Designing a minibinder against an SGNH hydrolase-type esterase

The target was an SGNH hydrolase-type esterase domain-containing protein from Acidobacteriota.

Target sequence, possibly a single domain: MVNLGISGATSEGGAARVDSAAALKPEIVILELGGNDGLRGLPLKTTRQNLEQIIVTFQRSGAKVVLAGMTLPPNYGPDYIREFEKIYRELAAKYNVKLIPFLLSDIVTRDLRYLQPDGIHPTAEGNKIVAGTVLRAIKPLL

Starting binder sequence: EEEEEEEAEELLFLLALLLRERAVSRGGTLKIIVVTEDNIILAVVRVDEDGEFEVRLYRLDDDGDRLRVVEVRRRRRR

In silico complex, binder last:
């Protein structure tokens, strides 16, 4: 296994594999990526281009695409955070993709036990809540 | 790392339960992909001839060439 050590895959990795994934002809695709791009401070133009390629490729295969909206901790600065979040809103509007506005909103506002010590990644209990958030968002699309 | 895989697997199993009737209406098979930060995971939801439904989870490798079975769960029709 060549890529066991790739921690926090970025949108570039998803874009590199999207053609193979789309060839599987999924009916529903849920995109939960781009957060590591932001956490690593990668160029926003590149992140936007990769997410756009992924969305378009799955849509061309016939899939219903759902995009999980993401944000960043406050220490990244308000301009970078605003432009990062804007990628998700603009792509969802441009391609008529369902946007889940803030994927972690149900766990950040409740109790920090739902987040790992890094304050970013969900615990196992947090993941159950996140799954519920996603289910509620995609249920109307079915 | 392992907790991120558990998140995607949990989501996919909950989706499979919610969508099982859709799999029946589509001739017994429904495919869902989740693209996460570390993985591309395919769920194939099937209803077999005995009326049991099955969810098979596959992970797409880093090159995009192969699917590896991650987990299989079965539930009997109620």

All structures and outcomes below were computed predictions, untested by experiment.

The first design changed binder Leu18 to Ile in the helix, Leu30 to Tyr in the first strand and Leu42 to Ile in the second. Leu18 had rested on target Leu135 and Lys139, Leu30 had met target Glu27, and Leu42 had grazed target Leu24. The predicted effect on binding was unfavorable, so the starting sequence remained the baseline, the design on which further substitutions were made. Ile18 traded target Lys139 for Leu142 and the other two kept their partners, which left the decline unexplained.

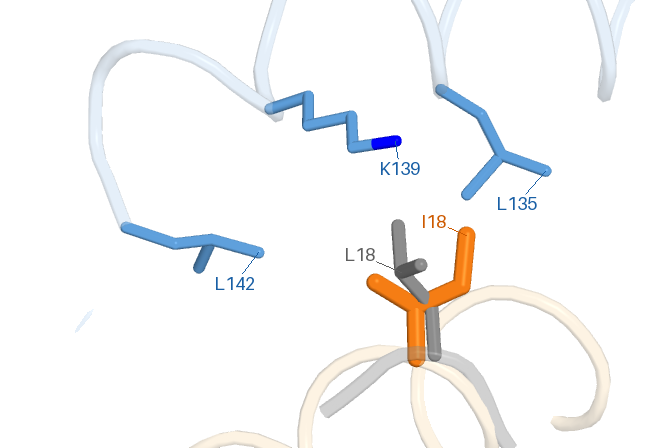
Binder Leu18 to Ile near target Leu135, Lys139 and Leu142, with the old side chain gray, the new one orange and target residues blue. These views use one predicted model apiece and draw its polar contacts as dashes; the text goes by what most predictions agree on, which may be fewer bonds.

In the binder's third strand, Leu60 to Tyr replaced a side chain lying against target Ser20 and Ala21. With this substitution, the modelled association seemed to deteriorate, and leucine stayed. Tyr60 only brushed that target helix, suggesting that the larger ring could not settle where leucine had.

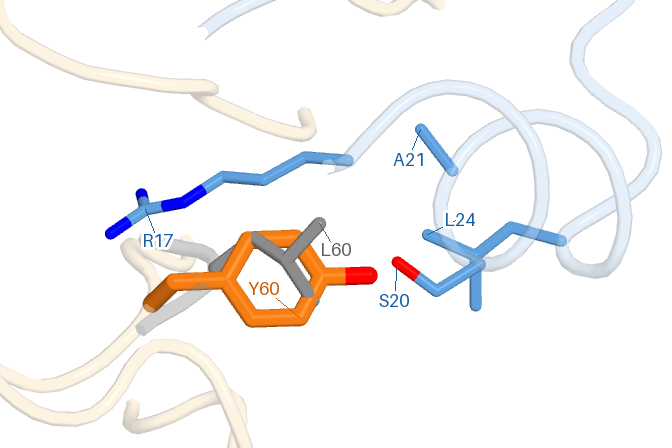
Binder Leu60 to Tyr beside target Arg17, Ser20, Ala21 and Leu24.

The next design combined binder Glu7 to Arg, Ile33 to Tyr, Asp61 to Asn and Asp62 to Leu. Helical Glu7 had touched target Asn127 near target Glu32, while first-strand Ile33 had nestled among target Ala21, Leu24, Pro26, Val29 and Phe58. In the third strand, Asp61 had grazed target Arg17 and Asp62 had formed a salt bridge with it. The combination was expected to weaken binding greatly and was discarded. The binder could not be placed reliably. Crowding by Tyr33 was plausible, but no single substitution could be blamed.

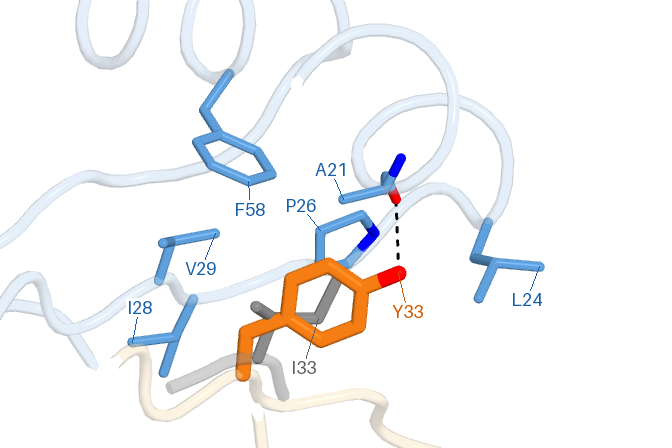
Binder Ile33 to Tyr among target Ala21, Pro26, Val29 and Phe58.

Binder Glu7 to Arg was then tried with Glu37 to Asp and Asp62 to Lys. Glu7 had faced the like charge of target Glu32, loop residue Glu37 had contacted target Ala9, Leu33 and Asn36, and Asp62 had paired with target Arg17. The computed effect on binding was favorable, and all three entered the baseline. Arg7 formed a salt bridge with target Glu32 and a hydrogen bond to target Asn127. Binder Asp37 hydrogen-bonded to the backbone of target Gly34 and Asn36, though close to the target's own Asp37, while Lys62 made no salt bridge. Turning repulsion into attraction at position 7 probably helped, but was not tested alone.

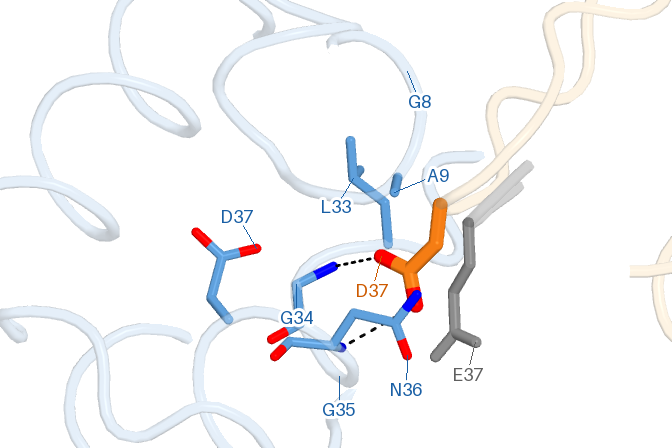
Binder Glu37 to Asp beside target Leu33, Gly34, Asn36 and Asp37.

Leu14 to Phe enlarged a binder helix residue that leaned on target Leu135. The predicted association seemed to hold, and the baseline kept leucine. Phe14 met the same partner, so the extra bulk apparently added little.

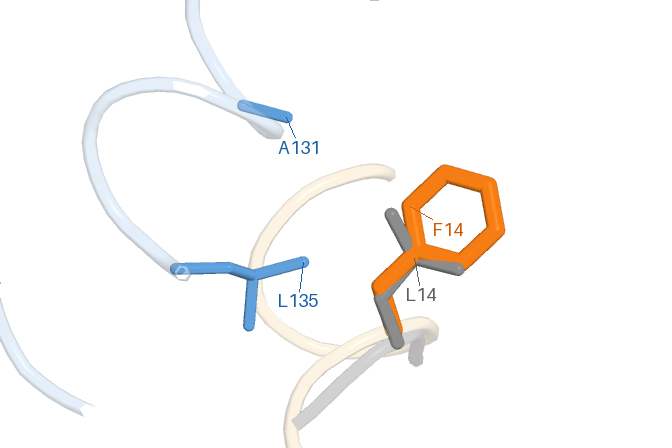
Binder Leu14 to Phe near target Ala131 and Leu135.

Another design carried binder Leu11 to Met, Leu30 to Ile, Asp38 to Ser and Leu60 to Glu. Helical Leu11 had covered target Ile30, Ala131, Val134 and Leu135. Leu30 had touched target Glu27, loop residue Asp38 had made only glancing contacts, and Leu60 had rested on target Ala21. The set was expected to weaken binding and was dropped. Glu60 gained a salt bridge with target Arg17, but Met11 lost target Leu135 and binder Ile33 lost target Phe58. The new charge pair may not have repaid the lost nonpolar contact.

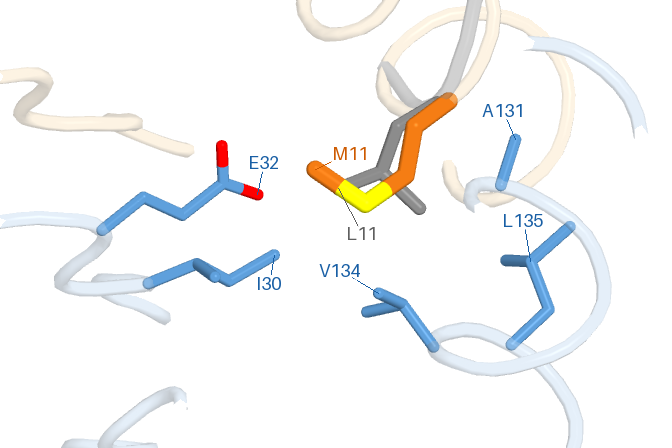
Binder Leu11 to Met among target Ile30, Ala131, Val134 and Leu135.

Binder Ile33 to Lys altered the residue that sat among target Ala21, Pro26, Val29 and Phe58 and paired its backbone with target Ile28 and Ile30. The predicted effect on binding was strongly unfavorable, and isoleucine stayed. No dependable arrangement of the complex emerged. Burying a charge among nonpolar groups is costly, and here it probably also unsettled the pairing of the strands.

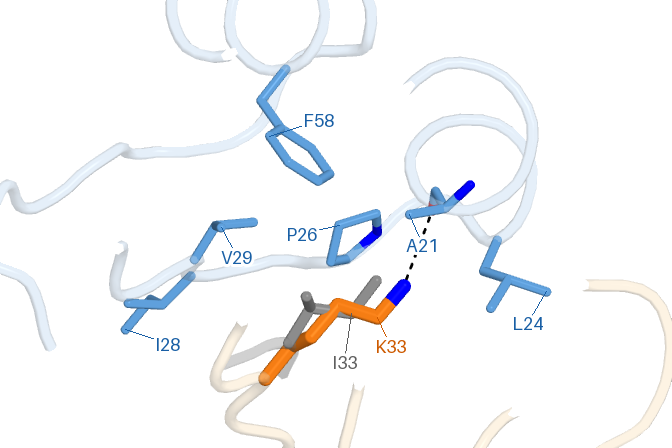
Binder Ile33 to Lys with target Ala21, Pro26, Ile28, Val29 and Phe58.

The binder next received Leu14 to Ala, Leu18 to Ile and Arg22 to His in its helix, and Lys31 to Thr in its first strand. The leucines had between them covered target Leu135, Lys139 and Leu142, Arg22 had lain near target Lys64, and Lys31 had hydrogen-bonded to target Leu24 and Glu27. The modelled association seemed to deteriorate sharply, and none was kept. Ile18 and His22 found contacts along the target's Leu135 to Leu142 stretch, but Ala14 scarcely reached it, and Thr31 lost the bond to target Leu24 while adding others. Shorter side chains may have cost contact, though the causes could not be separated.

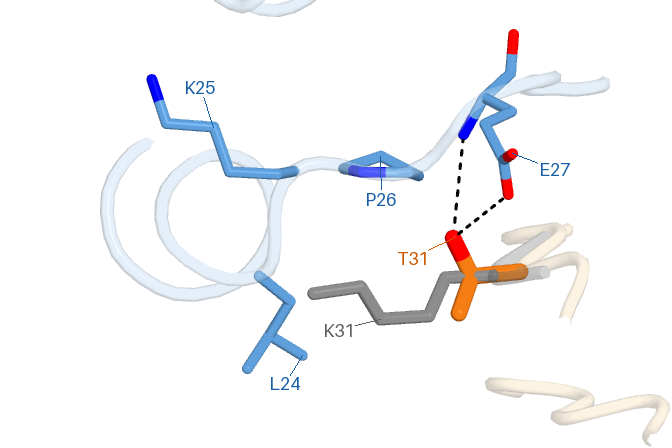
Binder Lys31 to Thr beside target Leu24, Lys25, Pro26 and Glu27.

Binder Leu11 to Tyr placed an aromatic ring where leucine had met target Ile30, Ala131, Val134 and Leu135. It was expected to leave binding about as it was and was not adopted. Tyr11 hydrogen-bonded to target Glu32, while binder Arg7 lost its salt bridge to that residue. One polar interaction seemed simply to have replaced another.

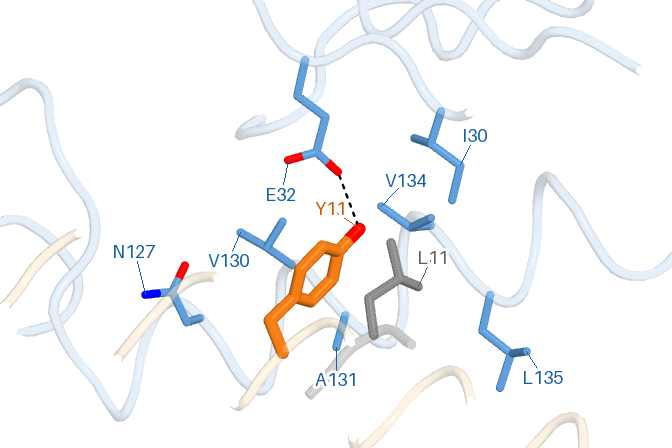
Binder Leu11 to Tyr near target Glu32, Ala131 and Val134.

Arg22 to Glu reversed the charge of the binder helix residue near target Lys64. The computed effect on binding was favorable, and Glu22 joined the baseline. It lay against target Leu142, and further along the helix binder Leu11 and Leu14 gained contacts, although some hydrogen bonds near the helix's start disappeared. Relief of repulsion between positive charges was the likely reason.

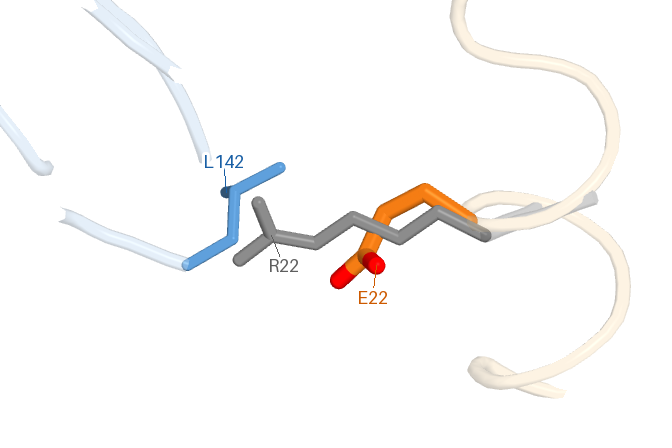
Binder Arg22 to Glu near target Leu142, with the old binder laid onto the new pose.

Binder Leu18 to Asn put a small polar side chain where leucine had touched target Ala131 and Leu135. With it, the predicted association seemed to improve, and it was carried forward. Asn18 still met target Leu135, binder Leu19 and Glu22 reached target Lys139, and binder Arg26 hydrogen-bonded to the backbone of target Leu142. Binder Leu60 and Asp61 lost contacts, so the benefit may have come from a shift that seated the end of the helix better.

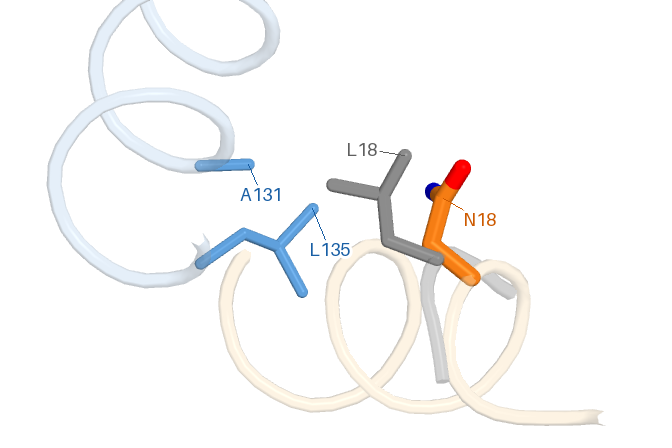
Binder Leu18 to Asn beside target Ala131 and Leu135.

Glu52 to Asp shortened a residue in the binder's third strand that had no lasting contact with the target. It was expected to leave binding unchanged, and the baseline stood. Asp52 also found no partner, consistent with a position outside the interface.

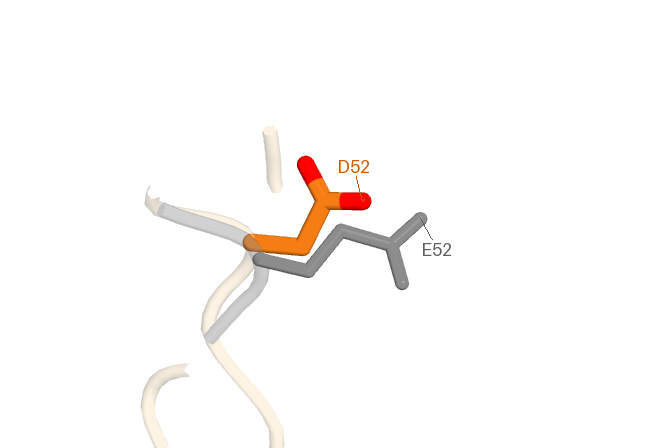
Binder Glu52 to Asp, with no target residue close enough to draw.

Binder Glu4 to Asp, Asn18 to Tyr and Ile33 to Gln came together. Helical Glu4 had grazed target His121, Asn18 had touched target Leu135, and Ile33 had occupied the pocket by target Val29 and Phe58. The predicted effect on binding was unfavorable, and the set was rejected. Asp4 had no stable partner, and Tyr18 stayed on target Leu135. Gln33 preserved the strand pairing and bonded to the backbone of target Ala21, but lost target Val29. A polar amide probably suited this pocket poorly, although the other substitutions could have contributed.

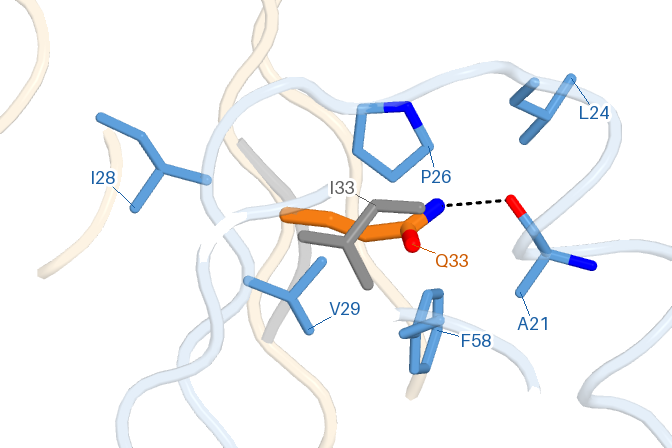
Binder Ile33 to Gln among target Ala21, Pro26, Val29 and Phe58.

Arg26 to Lys changed a binder helix residue that touched target Glu27 and Leu142 and bonded to the latter's backbone. The modelled association seemed to hold, and arginine was retained. Lys26 kept only the packing against target Leu142, suggesting that the other interactions contributed little.

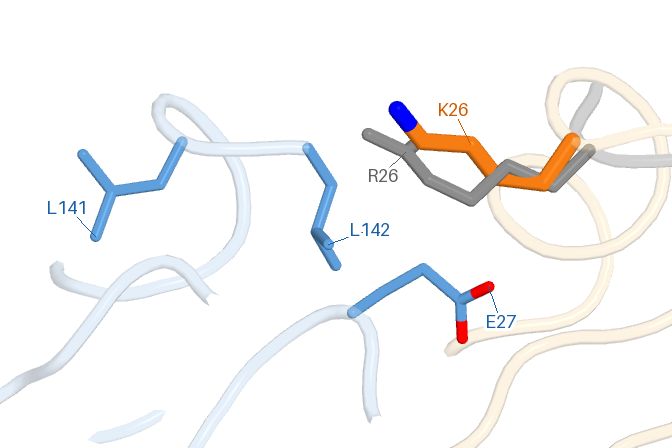
Binder Arg26 to Lys near target Glu27, Leu141 and Leu142.

A further design changed binder Glu4 to Asn, Ala8 to Phe and Asn18 to Asp in the helix, and Ile40 to Trp in the second strand. Glu4 had brushed target His121, Ala8 had lacked a steady partner, Asn18 had met target Leu135, and Ile40 had lain on target Arg17 and Ala21. These substitutions were expected to weaken binding and were set aside. Asn4 hydrogen-bonded to target Gln116 and Trp40 extended to target Gly14, but binder Leu14 and Leu15 both lost target Ala131. Altered seating of the helix may have outweighed the additions.

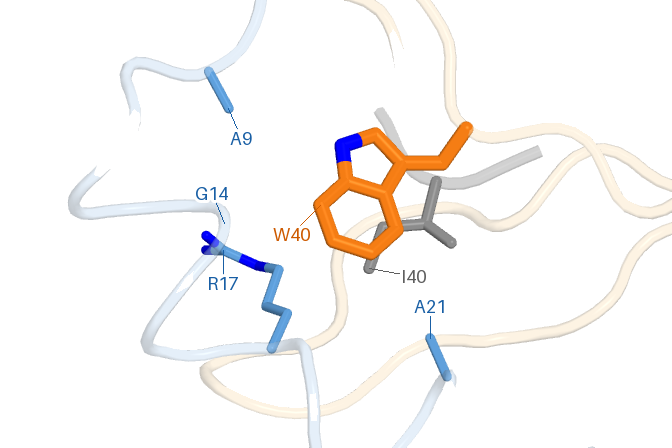
Binder Ile40 to Trp beside target Ala9, Gly14, Arg17 and Ala21.

Binder Glu1 to Asp, Leu15 to Ala, Ile33 to Leu and Arg76 to Lys followed. Glu1 and Arg76, near the chain ends, had made little or no contact. Helical Leu15 had covered target Ala131, Val134 and Leu135, and Ile33 had filled its pocket. The computed effect on binding was roughly neutral, and the baseline stood. Ala15 only skimmed its partners, while Leu33 kept the strand pairing and target Pro26, Val29 and Phe58. The pocket apparently accepted another aliphatic residue of the same size.

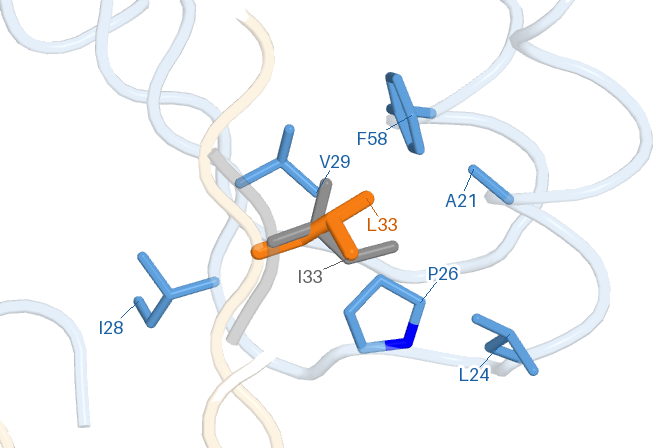
Binder Ile33 to Leu with target Ala21, Pro26, Val29 and Phe58.

Binder Ile33 to Leu then appeared with Val34 to Phe, Asp61 to Glu and Asp65 to Glu. Next to the pocket-filling Ile33, Val34 had lain against target Ile30 and Glu32, whereas neither Asp61 nor loop residue Asp65 had a steady partner. The predicted association seemed to improve, and all four entered the baseline. Leu33 and Phe34 kept their predecessors' partners, both glutamates stayed free, and binder Leu60 regained target Ala21. The phenyl ring may have covered the target strand more fully, but no design isolated it.

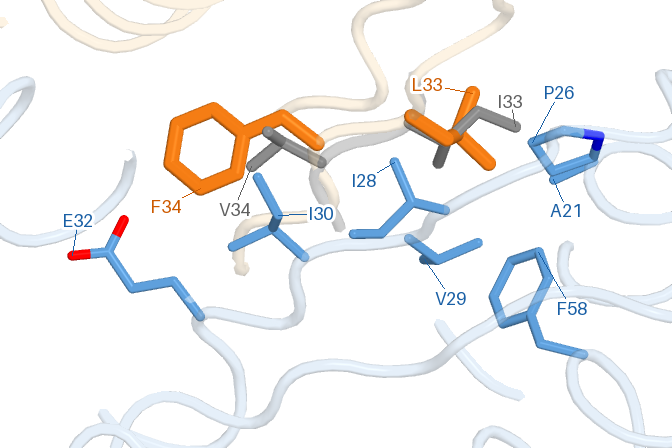
Binder Ile33 to Leu and Val34 to Phe with target Ala21, Val29, Ile30, Glu32 and Phe58.

Glu65 to His changed a binder loop residue with no persistent target contact. It was expected to leave binding much the same and was not kept. His65 likewise had no stable partner, so its chemistry probably mattered little.

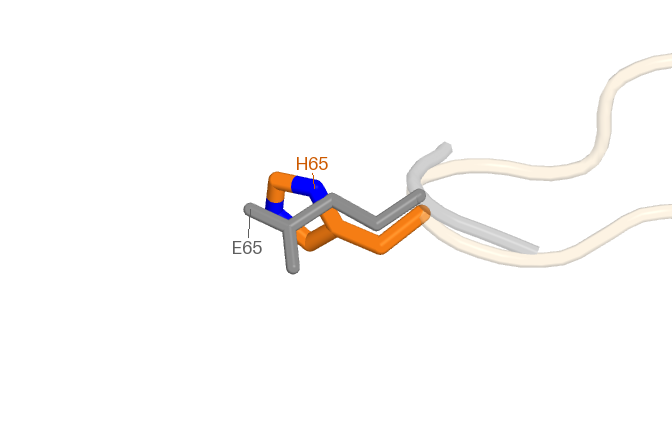
Binder Glu65 to His, with no target residue near enough to show.

The best design overall was the baseline that acquired Phe34, and it was predicted to bind far better than the start. It carried Glu7 to Arg, Leu18 to Asn, Arg22 to Glu, Ile33 to Leu, Val34 to Phe, Glu37 to Asp, Asp61 to Glu, Asp62 to Lys and Asp65 to Glu.

Final binder sequence: EEEEEERAEELLFLLALNLREEAVSRGGTLKILFVTDDNIILAVVRVDEDGEFEVRLYRLEKDGERLRVVEVRRRRRR

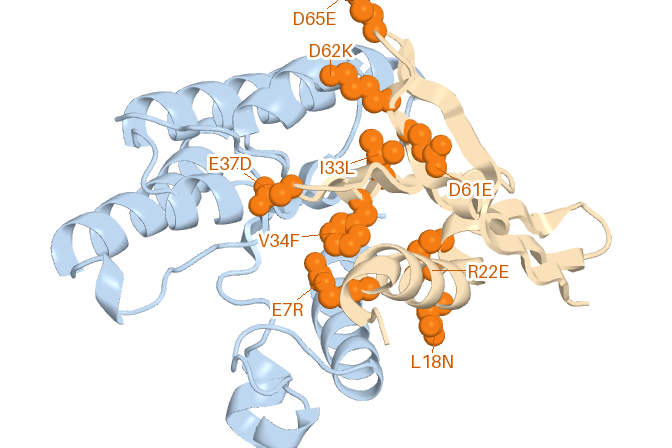
The final complex, with the target pale blue, the binder pale orange and side chains that differ from the start as orange spheres.

The predictions favored a binder whose strand, from position 31 to 35, paired backbone to backbone with the target between Glu27 and Glu32. Binder position 33 called for isoleucine or leucine in the pocket by target Phe58. Lysine there was strongly disfavored, and designs containing tyrosine or glutamine also fell behind. Binder Val35 added nonpolar contact, while Phe34 and a hydrogen-bonding Asp37 each belonged to a favored combination.

Along the binder helix, the favored design laid Leu11, Leu14, Leu15 and Leu19 over the target surface around Ala131 and Leu135, with Asn preferred to Leu at binder position 18. Its charges suited their surroundings, with binder Arg7 facing target Glu32 and binder Glu22 replacing a positive charge near target Lys64. Binder Ile40 and Leu60 covered target Ala21. The predictions argued against tyrosine at binder position 60, against burying a charge at 33, and against assuming that a new salt bridge or hydrogen bond would repay the contacts it displaced.